Student: This site mixes oily and aromatic side chains, mostly on loops, with several acidic groups. How does a small binder cover the greasy parts while satisfying the charged ones? The target is a protein-tyrosine-phosphatase from Flavobacteriales.

Target sequence: MTTPSYKILTVCLGNICRSPIAHGLVEHHANSMGITVEVDSAGTIGAHSGNAPDSRSIEIMARHGIDISNQKSRKFKLDDFGYYDLILVMDRSNYEDVVSLARDEDEVSRVKMVISDQDVPDPYYGEADGFKLVYDMLNREIPVWLGGLGR

Starting minibinder: QVLPPDELRSELVEGLSPFIPERDRRWFLEMNERSFARTFTNAVGFLSKKFPGHAAELYALLRRFQRWARAARRARQ

This is the structural model for those sequences.
Amino acid sequence: MTTPSYKILTVCLGNICRSPIAHGLVEHHANSMGITVEVDSAGTIGAHSGNAPDSRSIEIMARHGIDISNQKSRKFKLDDFGYYDLILVMDRSNYEDVVSLARDEDEVSRVKMVISDQDVPDPYYGEADGFKLVYDMLNREIPVWLGGLGR
Amino acid sequence: QVLPPDELRSELVEGLSPFIPERDRRWFLEMNERSFARTFTNAVGFLSKKFPGHAAELYALLRRFQRWARAARRARQ
């Protein structure tokens, strides 16, 4: 007997800073909560495809006992709409990019901002404390999303 | 002298190019308008602190973008 897995995609601009942290936090919290999920991450642009996460993302996650160093960046693709039950985007610009590719309202409905009324800021052009802020925001919100699965 | 959006974007990115890695140039050219506005603003602020001797030149790029953005909003009204 198999339990159906819930499929989550996390999405930011480049898939090296924010969505890798979200990806690792989904895996971490789902395991702690006994929830079966399949998770991946992607970027709205492909300029970084095939790269590991930003070293600053790897560092903040390692401080919390989570290894994301084996992730590889990729661009969001149309088939992701059919595969993932939930597509979590980090900011409104990511939201607009992904929904602009959606072919119907069902696909639009799968796309949600991780924080419904707030952007998770892009820490790329900033100091190291921006990565801690991103971690703290996502670590707060992701357990809420996972606790709501199947509702 | 209002440039088309793609030509202005290319000129703004070229102005940043001495201060950013080549991969970032590709990012700026691929972004949608909203992502570009936010990321470019953040980059100018960050790079001006990192390269204080170039701050005036970097903020001139940002003001050029902001003037275009204001004119574009007025044209939509």

Tutor: Burying oily surface is generally favorable, while burying a charge without a partner is costly, so each position needs judging in its surroundings. Every structure and binding effect we discuss is a computational prediction, with no measurement behind it.

Student: The first trial pairs binder mutations I20->D and M31->Q. Both sit in loops, with I20 against target Y125 and M31 against target L13. Would this variant lose its grip?

Tutor: Yes, its predicted grip loosens greatly, and it has no reliable placement on the target. Making hydrophobic contacts polar is a plausible cause, but we cannot divide the blame between the mutations. The starting design remains the running best.

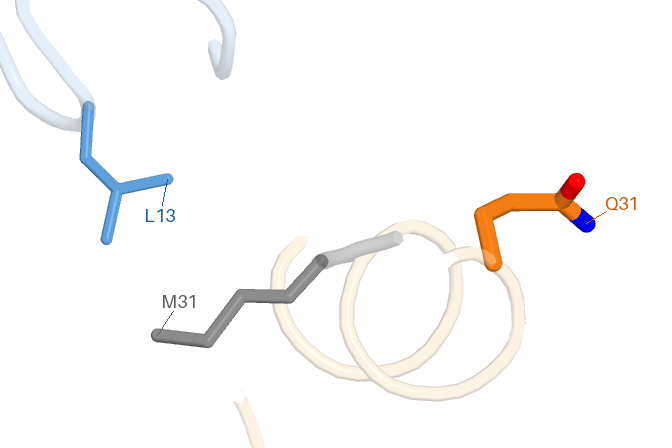
M31->Q near target L13, overlaid on the earlier pose, with the old side chain gray, the new one orange and target residues blue. Only one of the repeated predictions is pictured each time, with dashes for its possible hydrogen bonds; the text follows the consensus of the predictions, so the two can differ.

Student: Next come R23->V in helix 2 and A43->V in helix 3. R23 leans on target H48 and hydrogen-bonds to Y124, while A43 rests on target Y125. Is this variant worth pursuing?

Tutor: No, it is predicted to bind worse, and its position becomes uncertain. Valine lacks arginine's reach and hydrogen bonding, and it is bulkier than alanine. Either change could matter, and neither is kept.

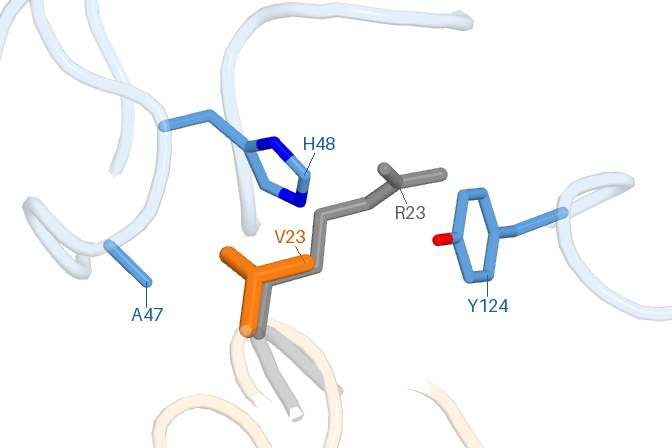
R23->V with target A47, H48 and Y124.

Student: Say what M31->S does to the interaction, given that the methionine lies against target L13.

Tutor: It loosens the modelled interaction. The serine only grazes target I45, and the L13 contact is gone. A short, polar side chain probably cannot cover this oily patch, so methionine stays.

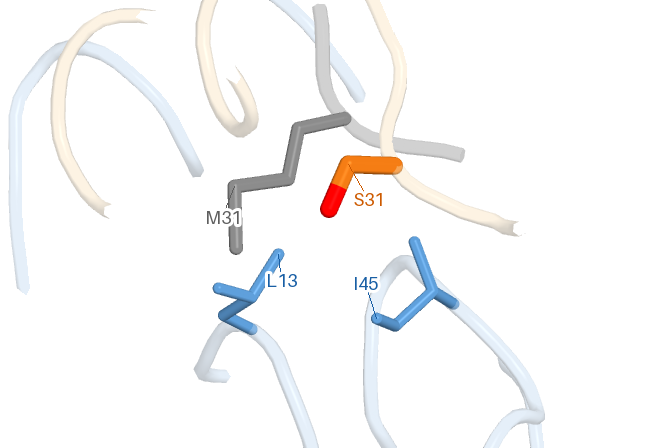
M31->S with target L13 and I45.

Student: In helix 2, D24 hydrogen-bonds to target Y124 and Y125 and lies against Y124, while E30 touches target I45. Tighter or looser after D24->Y with E30->W?

Tutor: Much looser, by prediction, with no dependable binding arrangement. Losing the aspartate's hydrogen bonds could explain it, as could crowding by the large rings. This trial cannot separate those possibilities, and both mutations are dropped.

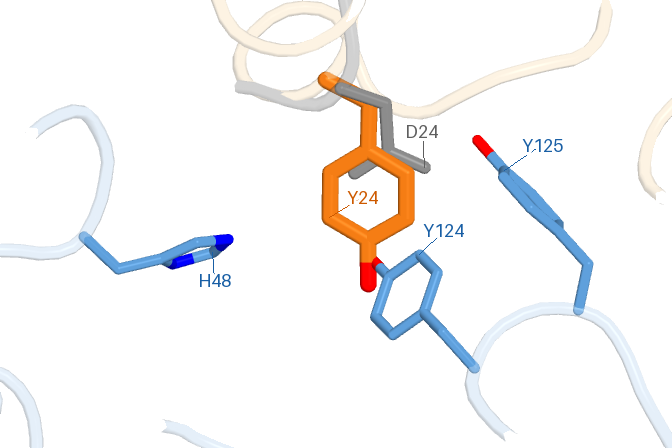
D24->Y overlaid on the earlier pose, with target H48, Y124 and Y125.

Student: F28, also in helix 2, presses against target Y125. Would the F28->G variant lose grip?

Tutor: Yes, its grip is expected to loosen. Glycine makes no lasting contact, and although binder R26 now touches target A47 and hydrogen-bonds to its backbone, that evidently does not compensate. The missing ring likely matters, and glycine may also weaken the helix. We keep phenylalanine.

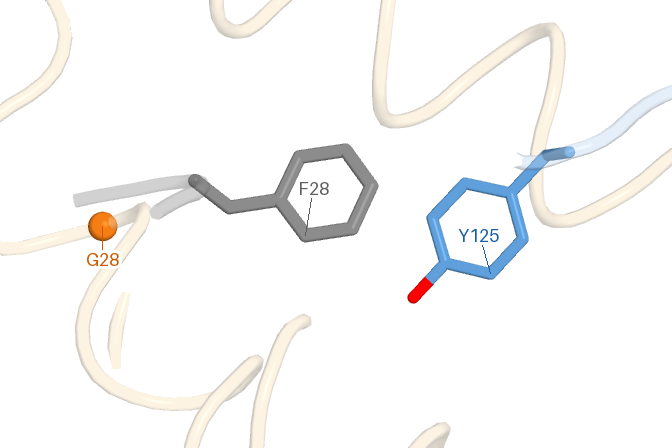
F28->G with target Y125.

Student: Now A43->V comes alone, replacing the alanine that rests on target Y125. Is it worth pursuing for binding?

Tutor: No, it is predicted to bind far worse, without a trustworthy pose. I infer that there is little room beside the tyrosine for a branched side chain. This mutation could account for the earlier loss alongside R23->V, though it is unclear why that pair suffers less. Alanine stays.

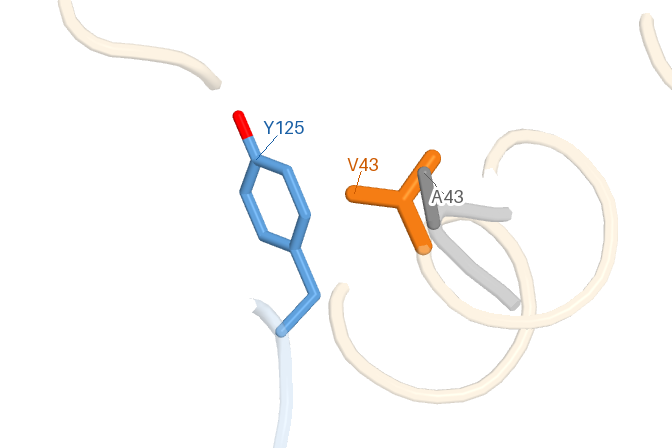
A43->V with target Y125.

Student: W27 in helix 2 spreads across target I16, I45, A47, H48 and Y124. Say what W27->M does to the interaction.

Tutor: It tightens the predicted interaction, making this the running best. Methionine touches target L13, I45, Y124 and Y125, while binder R23 loses its hydrogen bond to Y124. A flexible hydrophobic chain may settle among these loops more easily than a rigid indole, even one that touches so much.

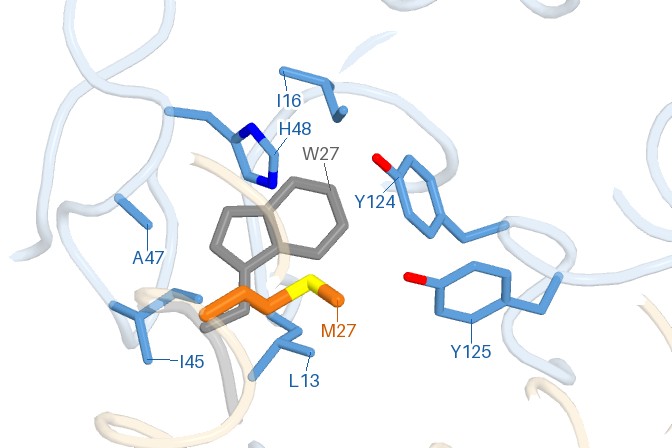
W27->M with target L13, I16, I45, A47, H48, Y124 and Y125.

Student: In that design, R38 in helix 3 forms salt bridges with target D91 and D119. Tighter or looser after R38->K?

Tutor: Neither, really, in the prediction. Lysine keeps the bridge to D119 and gives up D91, which suggests that reaching D91 adds little. The running best retains arginine.

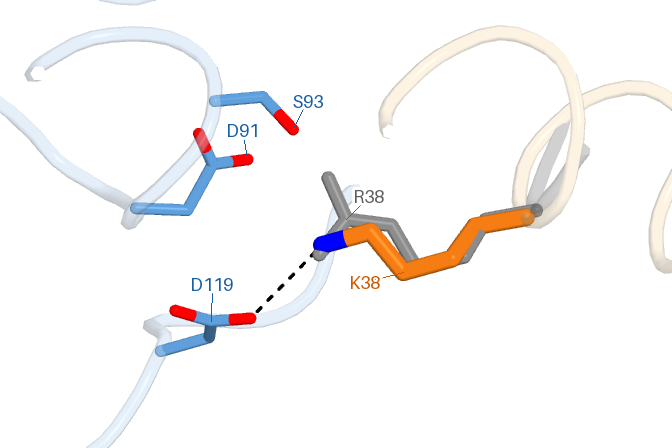
R38->K with target D91, S93 and D119.

Student: N32, in the loop between helices 2 and 3, touches target D97 and hydrogen-bonds to it. If the N32->A variant were made, would it lose grip?

Tutor: Yes, the computed grip loosens sharply, and the binder can no longer be placed with confidence. Alanine's side chain cannot donate a hydrogen bond to the carboxylate. Asparagine may also help shape the loop, so the loss could reach beyond that bond. N32 stays.

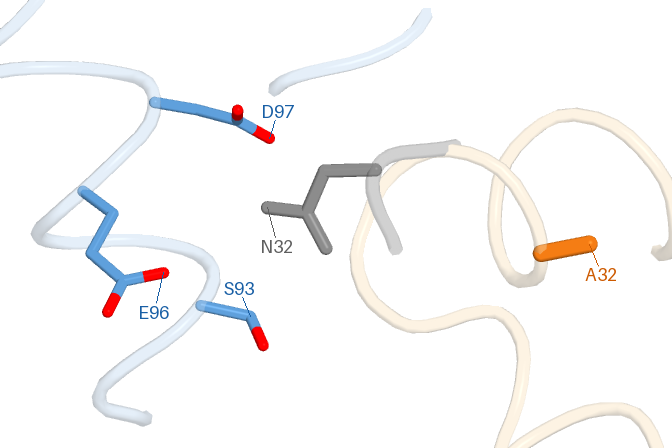
N32->A overlaid on the earlier pose, with target S93, E96 and D97.

Student: R26 in helix 2 only brushes target A47. Is R26->N worth pursuing?

Tutor: Not for binding, which is predicted to be about the same. Asparagine brushes A47 too, so the position seems peripheral. The mutation is not carried forward.

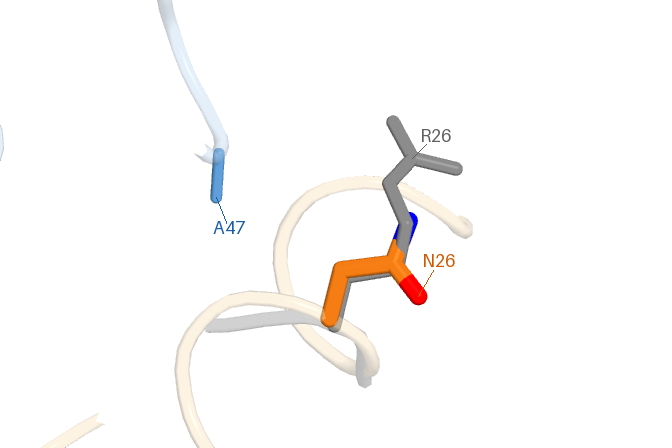
R26->N with target A47.

Student: Say what R38->M does, replacing the arginine that pairs with target D91 and D119.

Tutor: Nothing notable; the modelled interaction holds. Methionine has no charge and just skims D119. Taken with the lysine result, this suggests that the salt bridges bring little net benefit, perhaps because water competes well for those charges. The running best is unchanged.

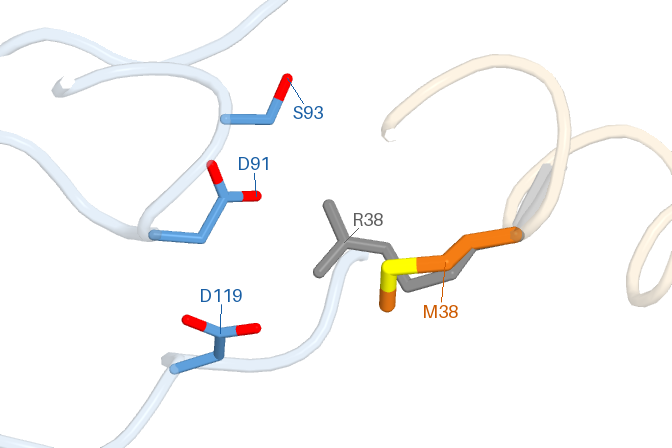
R38->M with target D91, S93 and D119.

Student: F46 in helix 3 lies against target Y125 and G126. Tighter or looser after F46->Y?

Tutor: Neither, as far as the prediction goes. Tyrosine makes the same contacts, so the shared ring presumably does the work and the hydroxyl is simply tolerated. Phenylalanine remains.

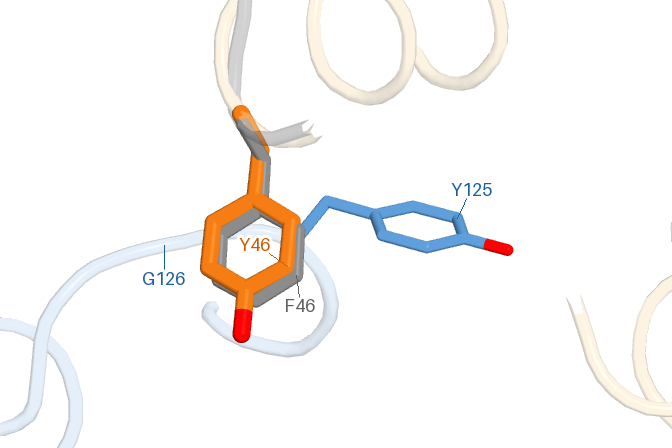
F46->Y with target Y125 and G126.

Student: P5 in helix 1 has no persistent contact with the target. Would the P5->F variant lose grip?

Tutor: No, its predicted grip tightens, and it becomes the running best. Phenylalanine makes no lasting contact either. Elsewhere, binder R34 gains a salt bridge and binder S35 a hydrogen bond, both with target D97, while R23 loses its contact with target H48. The effect may pass through the binder's fold, but the contacts do not explain how.

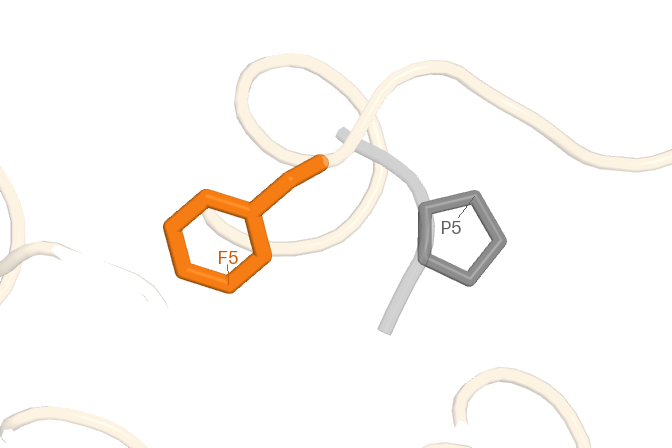
P5->F, with no target residue near enough to draw.

Student: E11, also in helix 1, likewise stays clear of the target. Is E11->I worth pursuing?

Tutor: Not for binding; the expected strength hardly changes. Isoleucine finds no steady partner on the target, so the added hydrophobic surface appears to offer the interface nothing. Glutamate stays.

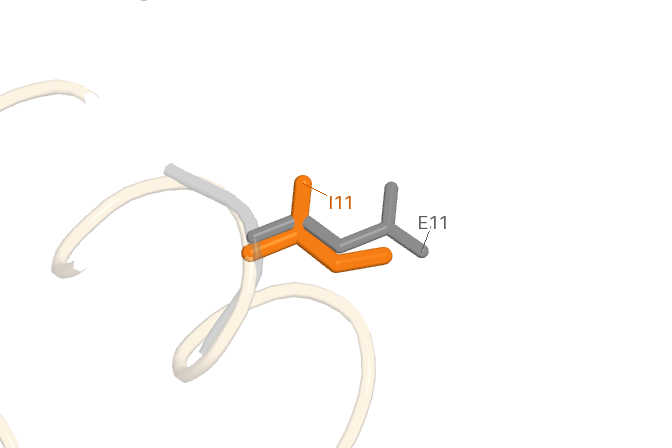
E11->I, with no target residue within drawing range.

Student: Now M31->L comes with N42->Q. M31 rests on target L13, and N42 in helix 3 lightly touches target D122 and Y125. Say what the pair does to the interaction.

Tutor: It tightens the computed interaction, and both mutations enter the running best. Leucine contacts L13 and I45, while glutamine touches the same residues as asparagine, just as lightly. Binder R34 gains a hydrogen bond to the backbone of target S93, and M27 loses contact with target Y124. Leucine may fit the oily patch better, but this trial alone cannot assign credit.

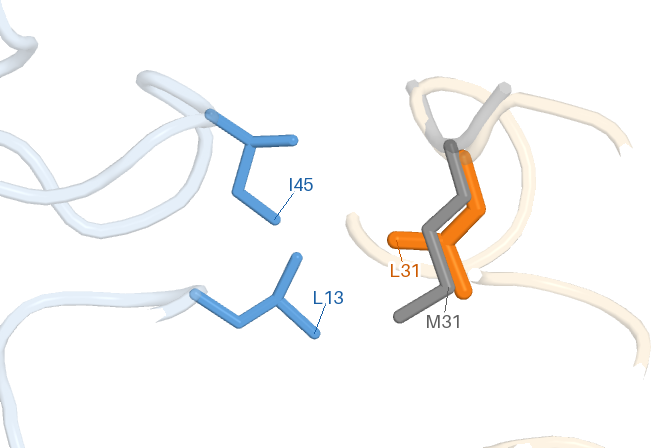
M31->L with target L13 and I45.

Student: Q42 grazes target D122 and Y125. Tighter or looser after Q42->N?

Tutor: Neither, really; predicted binding is about level, and the running best keeps glutamine. Asparagine grazes only Y125. Since restoring it leaves the gain intact, M31->L is the likely source of that improvement. This fits the serine result too, as position 31 seems to need a substantial hydrophobic side chain.

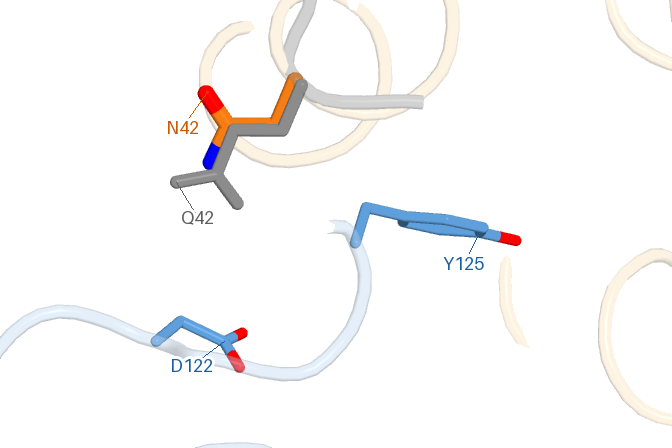
Q42->N with target D122 and Y125.

Student: Which design is best overall?

Tutor: The one carrying P5->F, W27->M, M31->L and N42->Q. It is predicted to bind far better than the start, with a confidently modelled interface.

Final sequence: QVLPFDELRSELVEGLSPFIPERDRRMFLELNERSFARTFTQAVGFLSKKFPGHAAELYALLRRFQRWARAARRARQ

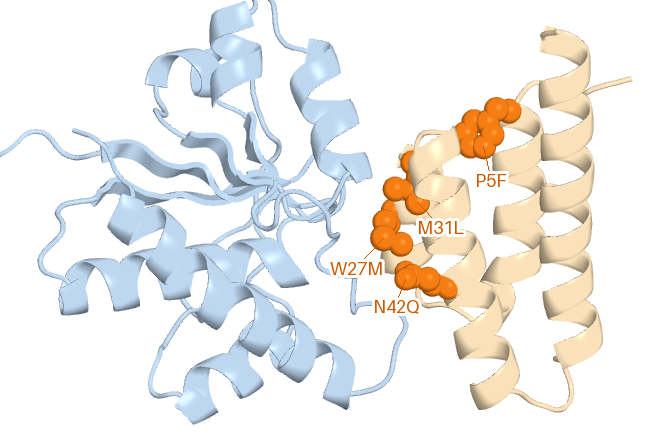
The final complex, with the target pale blue, the binder pale orange and side chains that differ from the start as orange spheres.

Student: So what does this target want from a binder?

Tutor: The predictions favor close packing around target Y125, supplied by binder F28, T39, A43 and F46. Keep a ring at 28 and a small side chain at 43, while 46 accepts phenylalanine or tyrosine. For target L13 and I45, they favor leucine at binder position 31. Methionine is preferred to tryptophan at 27, although it is not among the final model's steady contacts, and phenylalanine at 5 helps for unclear reasons.

On the polar side, they favor keeping binder N32 as a hydrogen-bond donor to target D97. In the final model, binder R34 engages target S93, E96 and D97, R23 and D24 hydrogen-bond to the tyrosine loop, and E30 bonds to the backbone of target G46 and A47, though none of these is mutated alone. Binder positions 11, 26, 38 and 42 tolerate the changes tried. The predictions argue against serine at 31, glycine at 28, alanine at 32, valine at 43, and large rings at 24 and 30 together.